A proline at the end of a strand lies in the midst of this binding site, with an isoleucine beside it and several tyrosines nearby. It belongs to our target, the bacterial sigma factor-binding protein Crl, and the binder is a nanobody. Every structure and outcome described here is computed rather than measured.

Target sequence: MSEGVSYKRLLRKFLAIGPYLREEQCREGCYRFDCLSVCVSAKPAPDRREFWGWWLTLEQEERAFTYHYQFGFYDVEGVWQEKALPKKHQDEVERTLNQFYERLSALLGDLECQLIPAEHLAQERVITAA

Starting nanobody: EVQVVESGGGLVQPGGSLRLSCAASGFPSDIKIHPMGWYRQAPGNQHERVAIITEDGYAKYPDSVKGRFTISRDNAKNTGYLQMNSLKSEDTAVYYCAATKSPFTSYAYWGQGTQVTVSS

Co-folded model of the target and the binder:
């Protein structure tokens, strides 16, 4: 039966919204994106630089996509490490994630697909009582 | 200040129904529409999301409640509802409404919860 937008078509669309998609880490129904938002130092050679940023995975079920994201640190070995963002970089890293979200949301909306936060993203507590 | 208040819990027999309400107030400035979710927690367990609804009305449920629970929202009032039918003893839990002002915050605004007890 009809399930949703094809993998090949989605991949082309995701590539078009910006330099976020990590195609080699994608498979049908599971798409990986990241962003190297803040360079720690420009002194090292380009392949030795480290960054603060984020990575994000989309998990597809028919026309609904569930997103999971994590802030962290991209080390010299090219590996993401889950890490709290330094205060001075929080705004810029969050800005880059919001920019990506707006592009992703617009694209999926045009495809009549839904974008849903992962269950764990809403489990952390916030002050709720007066 | 942002407040989220759940109501409508109580004691019901198996097979019964309850309708939970979630009133959200105090969100900044414009009434931005955000995903709203219902979570539950039984003693000794982690929170389980039992329903989520997007601003345009798309709803999703886990298999454990699919077909029995229905989430809805009134965006003009920042109010969400959870209709729970065919209740089972395993549905006994404290139910929490969670609302966010941003799709990417790991922070959600939660109420104090409303107890639902399904027992004969």

Numbering is sequential along each chain and follows no antibody scheme. The starting nanobody is our first lead, and each candidate is made from the current lead and compared with it.

We begin with I52R in CDR2, where the isoleucine rests against Crl's Ile116 and Pro117. In this variant, predicted recognition of the target is poorer. No reliable pose emerges, but a long, charged side chain plausibly suits this nonpolar patch badly.

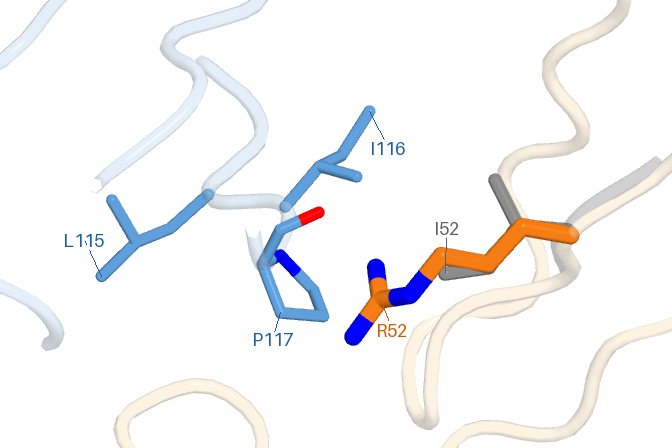
I52R laid onto the earlier design's pose, with the old side chain gray, the new one orange, and Crl's Leu115, Ile116 and Pro117 blue. The close-ups each come from a single predicted structure, whose polar contacts are dashed; the text goes by what most predictions agree on, which may be fewer bonds.

T105R changes a CDR3 threonine that only grazes Crl's Tyr69. It likely leaves predicted complex formation about the same, so the lead stays. The arginine brushes Crl's Tyr69, Glu94 and Leu121, apparently too lightly to matter.

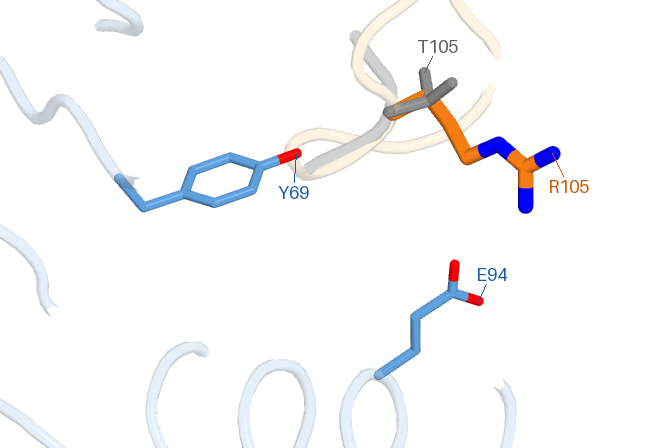
T105R beside Crl's Tyr69 and Glu94.

P35Y replaces a CDR1 proline that lies against Crl's Pro117. If tested, it should come out ahead, and it becomes the current lead. The tyrosine covers Crl's Ile116 and Pro117 and hydrogen-bonds to Tyr101 and the backbone of Leu115. It probably helps by pairing a ring for the nonpolar surface with a hydroxyl that reaches polar partners.

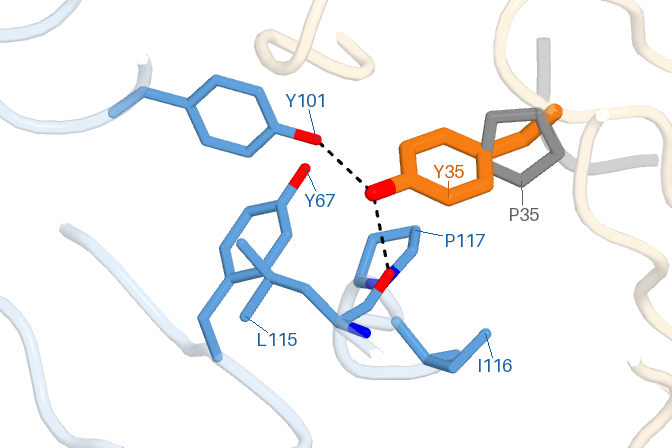
P35Y among Crl's Tyr101, Leu115, Ile116 and Pro117.

Y35L exchanges that tyrosine, with its packing and hydrogen bonds, for leucine. Assuming the binder acquires it, the complex is expected to be far less stable. The variant cannot be placed with confidence, though leucine's shorter reach and lack of a hydroxyl offer a likely explanation.

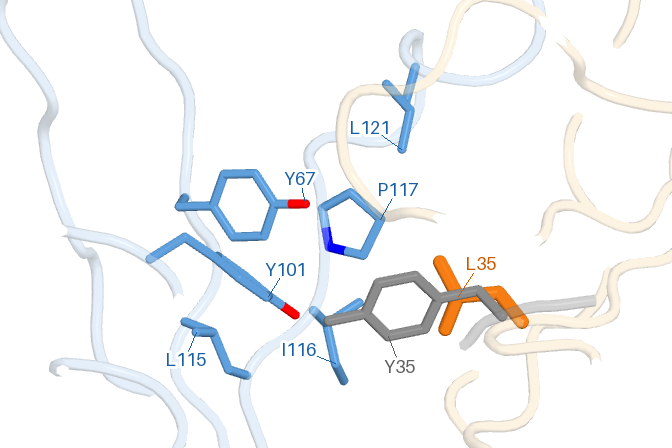
Y35L among Crl's Tyr101, Leu115, Ile116 and Pro117.

T105P returns to the CDR3 threonine, which in the current lead touches Crl's Leu121. Modelled recognition is far better, and the substitution is carried forward. The proline fits against Crl's Tyr69, Pro117 and Leu121, while the binder's Tyr35 gains packing with Crl's Tyr67 and Tyr101. A compact ring may fill this nonpolar spot as arginine does not, and may also stiffen the loop.

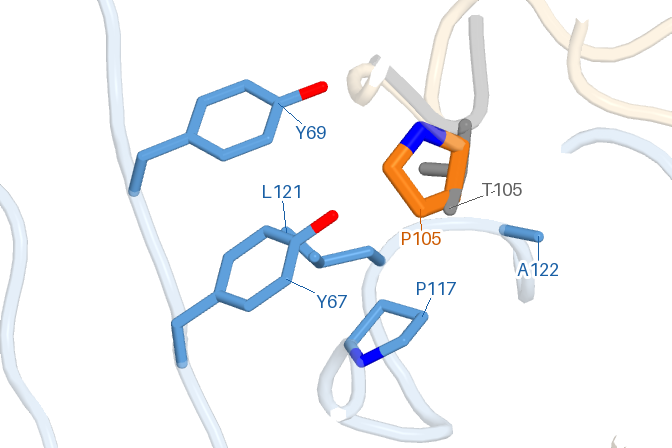
T105P beside Crl's Tyr69, Pro117 and Leu121.

F104A alters the neighboring phenylalanine, which sits against Crl's Tyr69, Leu97 and Asn98. The substitution is predicted to disfavor complex formation. Alanine only skims Crl's Asn98. Although the binder's Trp110 gains contact with Crl's Ile127, its Tyr35 and Pro105 lose some packing, and its Pro103 loses a backbone hydrogen bond to Crl's Tyr67. The large ring thus seems to seat the surrounding loop.

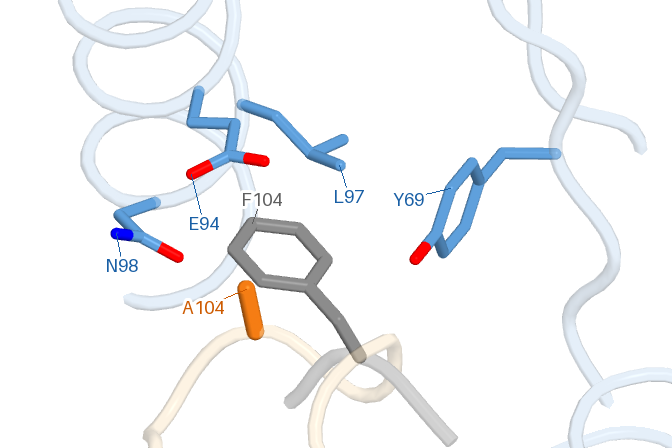
F104A beside Crl's Tyr69, Glu94, Leu97 and Asn98.

Y107R changes a CDR3 tyrosine that leans on Crl's Glu94 and hydrogen-bonds to it. In a test, this candidate should fall behind the current lead. Arginine makes a salt bridge with the same glutamate, but the binder's Tyr35 loses packing with Crl's Tyr67 and Tyr101. Charge pairing apparently does not replace the tyrosine's fit.

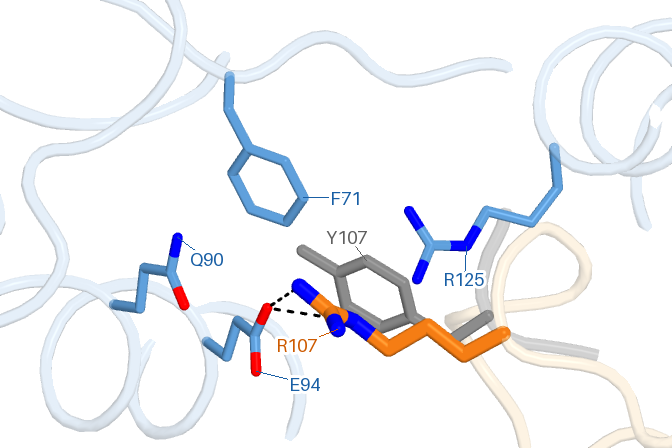
Y107R near Crl's Gln90, Glu94 and Arg125.

The next candidate combines Y35L and I52T. Both original residues cover Crl's Ile116 and Pro117, and the tyrosine also engages Crl's Tyr67, Tyr101 and Leu115. With both substitutions, the computed complex is far less stable. Its pose is uncertain, and since Y35L alone does similar damage, the threonine's share is unknown.

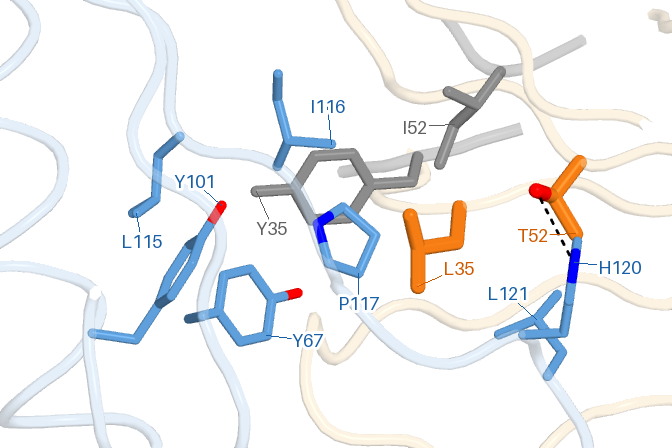
Y35L and I52T near Crl's Tyr101, Leu115, Ile116 and Pro117.

I52V shortens the isoleucine over Crl's Ile116 and Pro117 by one carbon. Predicted recognition is poorer. Valine keeps no lasting hold on the target, and contacts shift elsewhere, with the binder's Tyr107 replacing its Trp110 against Crl's Arg125. Together with I52R, this suggests that the position needs both nonpolar character and sufficient reach.

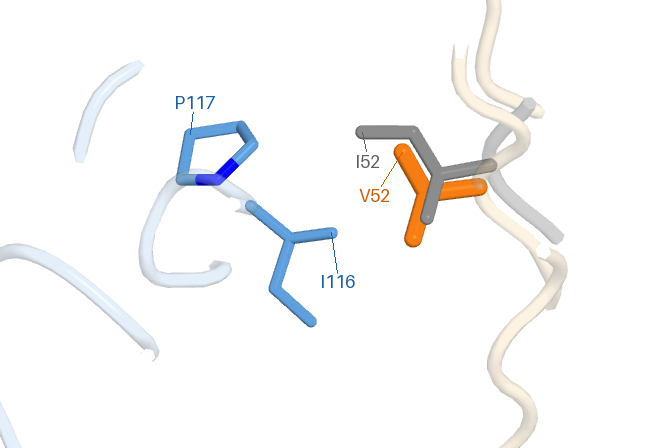
I52V beside Crl's Ile116 and Pro117.

H34L and T100I come as a pair. The CDR1 histidine rests on Crl's Tyr101, whereas the CDR3 threonine has no persistent target contact. The pair is predicted to favor complex formation and gives us a new lead. The leucine still meets Crl's Tyr101, and the isoleucine still has no steady partner on the target. Elsewhere, the binder's Thr54 gains a hydrogen bond to Crl's Gln114, while some packing is lost. These contacts do not clearly explain the gain, and neither substitution can be credited alone.

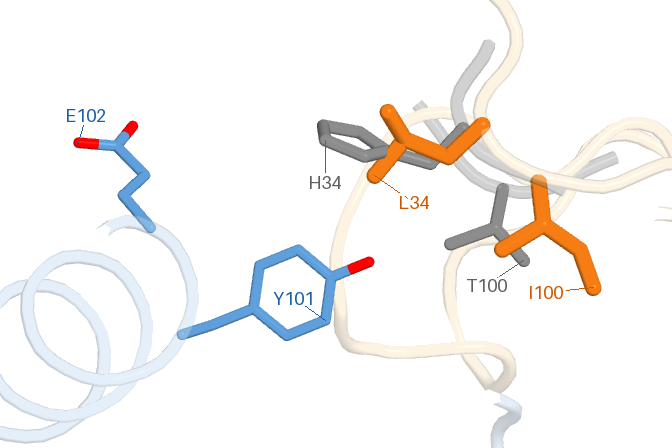
H34L and T100I with Crl's Tyr101 and Glu102.

Y107F removes the hydroxyl from a tyrosine that now hydrogen-bonds to Crl's Gln90 and Glu94. If tested, it should rank behind the current lead. Phenylalanine finds no stable contact, and the bond from the binder's Thr54 to Crl's Gln114 disappears. The hydroxyl probably holds the ring against this polar stretch of helix.

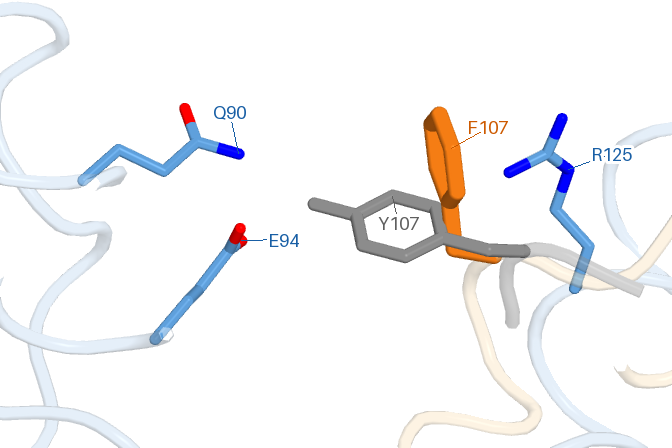
Y107F near Crl's Gln90, Glu94 and Arg125.

Y35V with Y58W changes both the tyrosine bonded to Crl's Tyr101 and Leu115 and a CDR2 tyrosine lying across Crl's Ala64, Gln114 and Ile116. Should the binder acquire both, we expect a far less stable complex. Valine reaches only Crl's Pro117, while tryptophan keeps its predecessor's partners. The binder's Lys60 also loses its hydrogen bond to Crl's Thr66. Position 35 is the likelier cause, though this pair cannot establish that.

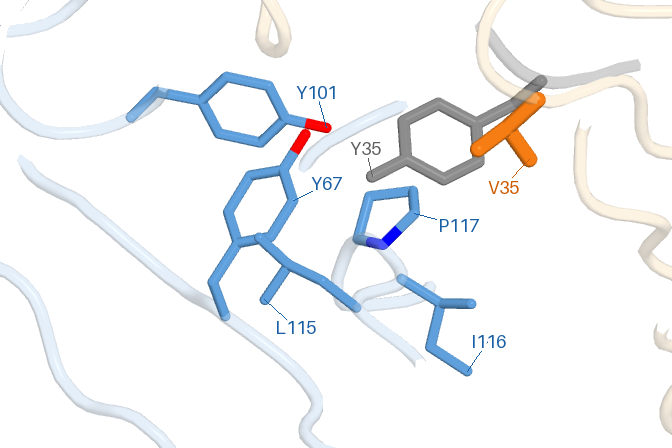
Y35V among Crl's Tyr101, Leu115, Ile116 and Pro117.

Y35E with S106V replaces the same CDR1 tyrosine and a CDR3 serine that touches Crl's Arg125 and hydrogen-bonds to it through the serine's backbone. Modelled recognition is far poorer, with no trustworthy pose. Placing a charge over Crl's Ile116 and Pro117 is plausibly costly, but the valine's effect cannot be separated.

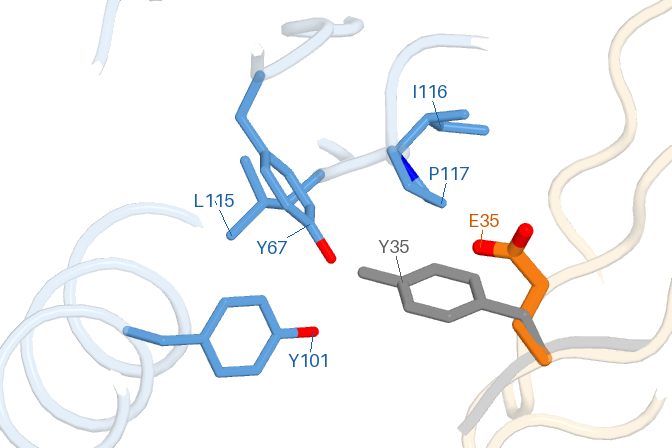
Y35E laid onto the earlier design's pose, near Crl's Tyr101, Leu115, Ile116 and Pro117.

Y58L puts leucine in place of the tyrosine spanning Crl's Ala64, Gln114 and Ile116. Computed complex formation is about unchanged, and the lead stays. Leucine retains Crl's Ala64 and Gln114, and the binder's Thr54 settles against that glutamine too. An aromatic ring seems dispensable here.

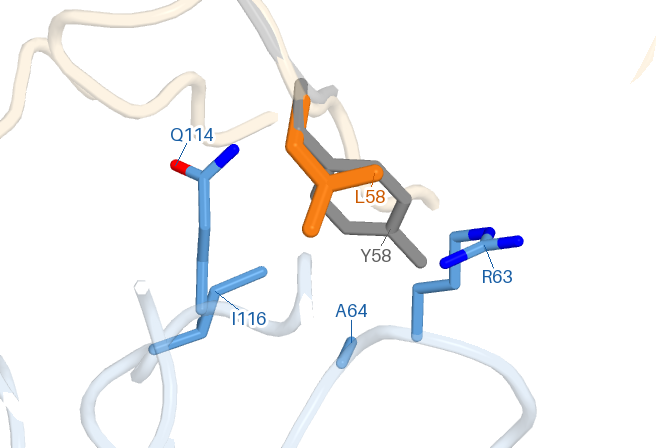
Y58L beside Crl's Ala64, Gln114 and Ile116.

S106T with Y107F alters the serine at Crl's Arg125 and the tyrosine bonded to Crl's Gln90 and Glu94. This candidate should trail the current lead if tested. The threonine hydrogen-bonds to Crl's Tyr69 instead, and the phenylalanine moves onto Crl's Arg125. As with Y107F alone, the missing hydroxyl could account for the result.

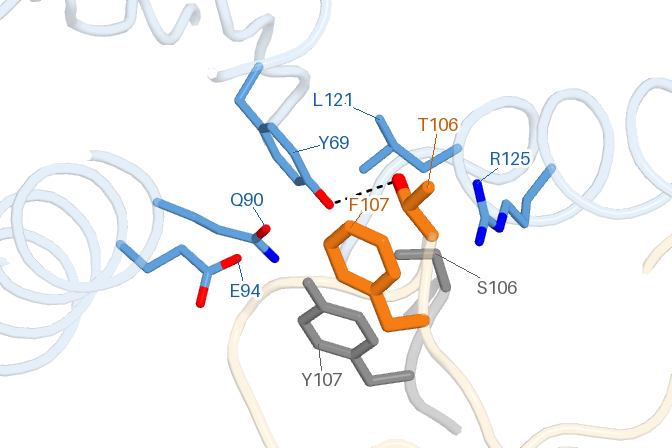
S106T and Y107F near Crl's Tyr69, Gln90, Glu94 and Arg125.

F104L with Y107R changes that tyrosine again, along with the phenylalanine nestled among Crl's Tyr69, Phe71, Glu94, Leu97 and Asn98. With both in place, the complex is predicted to be less stable. Leucine keeps those neighbors except Asn98, and arginine again forms a salt bridge with Crl's Glu94. Because Y107R is unfavorable alone, we cannot tell whether leucine adds a cost.

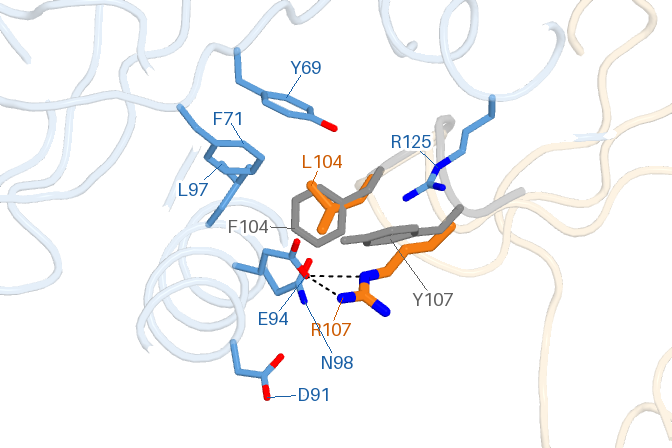
F104L and Y107R near Crl's Tyr69, Phe71, Glu94, Leu97 and Asn98.

The best design overall carries H34L, P35Y, T100I and T105P. It ranks far above the start, and its interface is predicted with confidence.

Final nanobody: EVQVVESGGGLVQPGGSLRLSCAASGFPSDIKILYMGWYRQAPGNQHERVAIITEDGYAKYPDSVKGRFTISRDNAKNTGYLQMNSLKSEDTAVYYCAAIKSPFPSYAYWGQGTQVTVSS

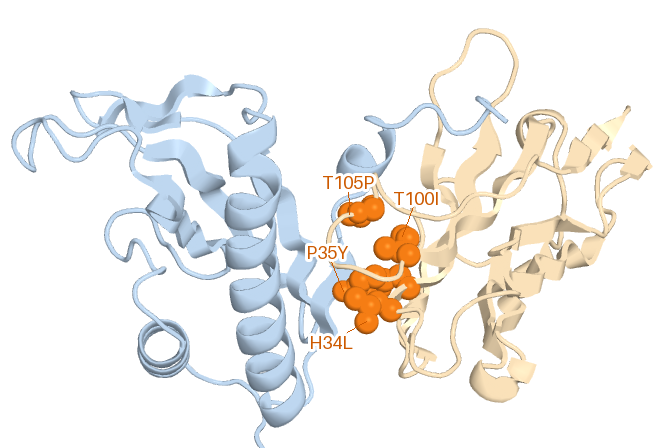
The whole final complex, with Crl pale blue, the nanobody pale orange, and the side chains that differ from the start as orange spheres.

What does Crl want from a binder? The predictions favor close nonpolar cover of its Ile116 and Pro117, with hydrogen bonds around the edges. Binder positions 35 and 105 matter most: a tyrosine at 35 both packs and bonds, and a proline at 105 fits against Crl's Pro117 and Leu121. The models also favor isoleucine at 52, a large nonpolar side chain such as phenylalanine at 104, and tyrosine at 107 with its hydroxyl toward Crl's Gln90 and Glu94. The binder's Leu34 and Ile100 are favored as a pair, while position 58 accepts leucine as well as tyrosine. Its framework residues Arg49 and Lys60 supply polar contacts whose importance is untested.

The predictions argue against leucine at 35, and probably valine or glutamate too, as well as arginine or valine at 52 and alanine at 104. At 107, they favor avoiding both phenylalanine and arginine, even though one keeps the ring and the other offers a salt bridge.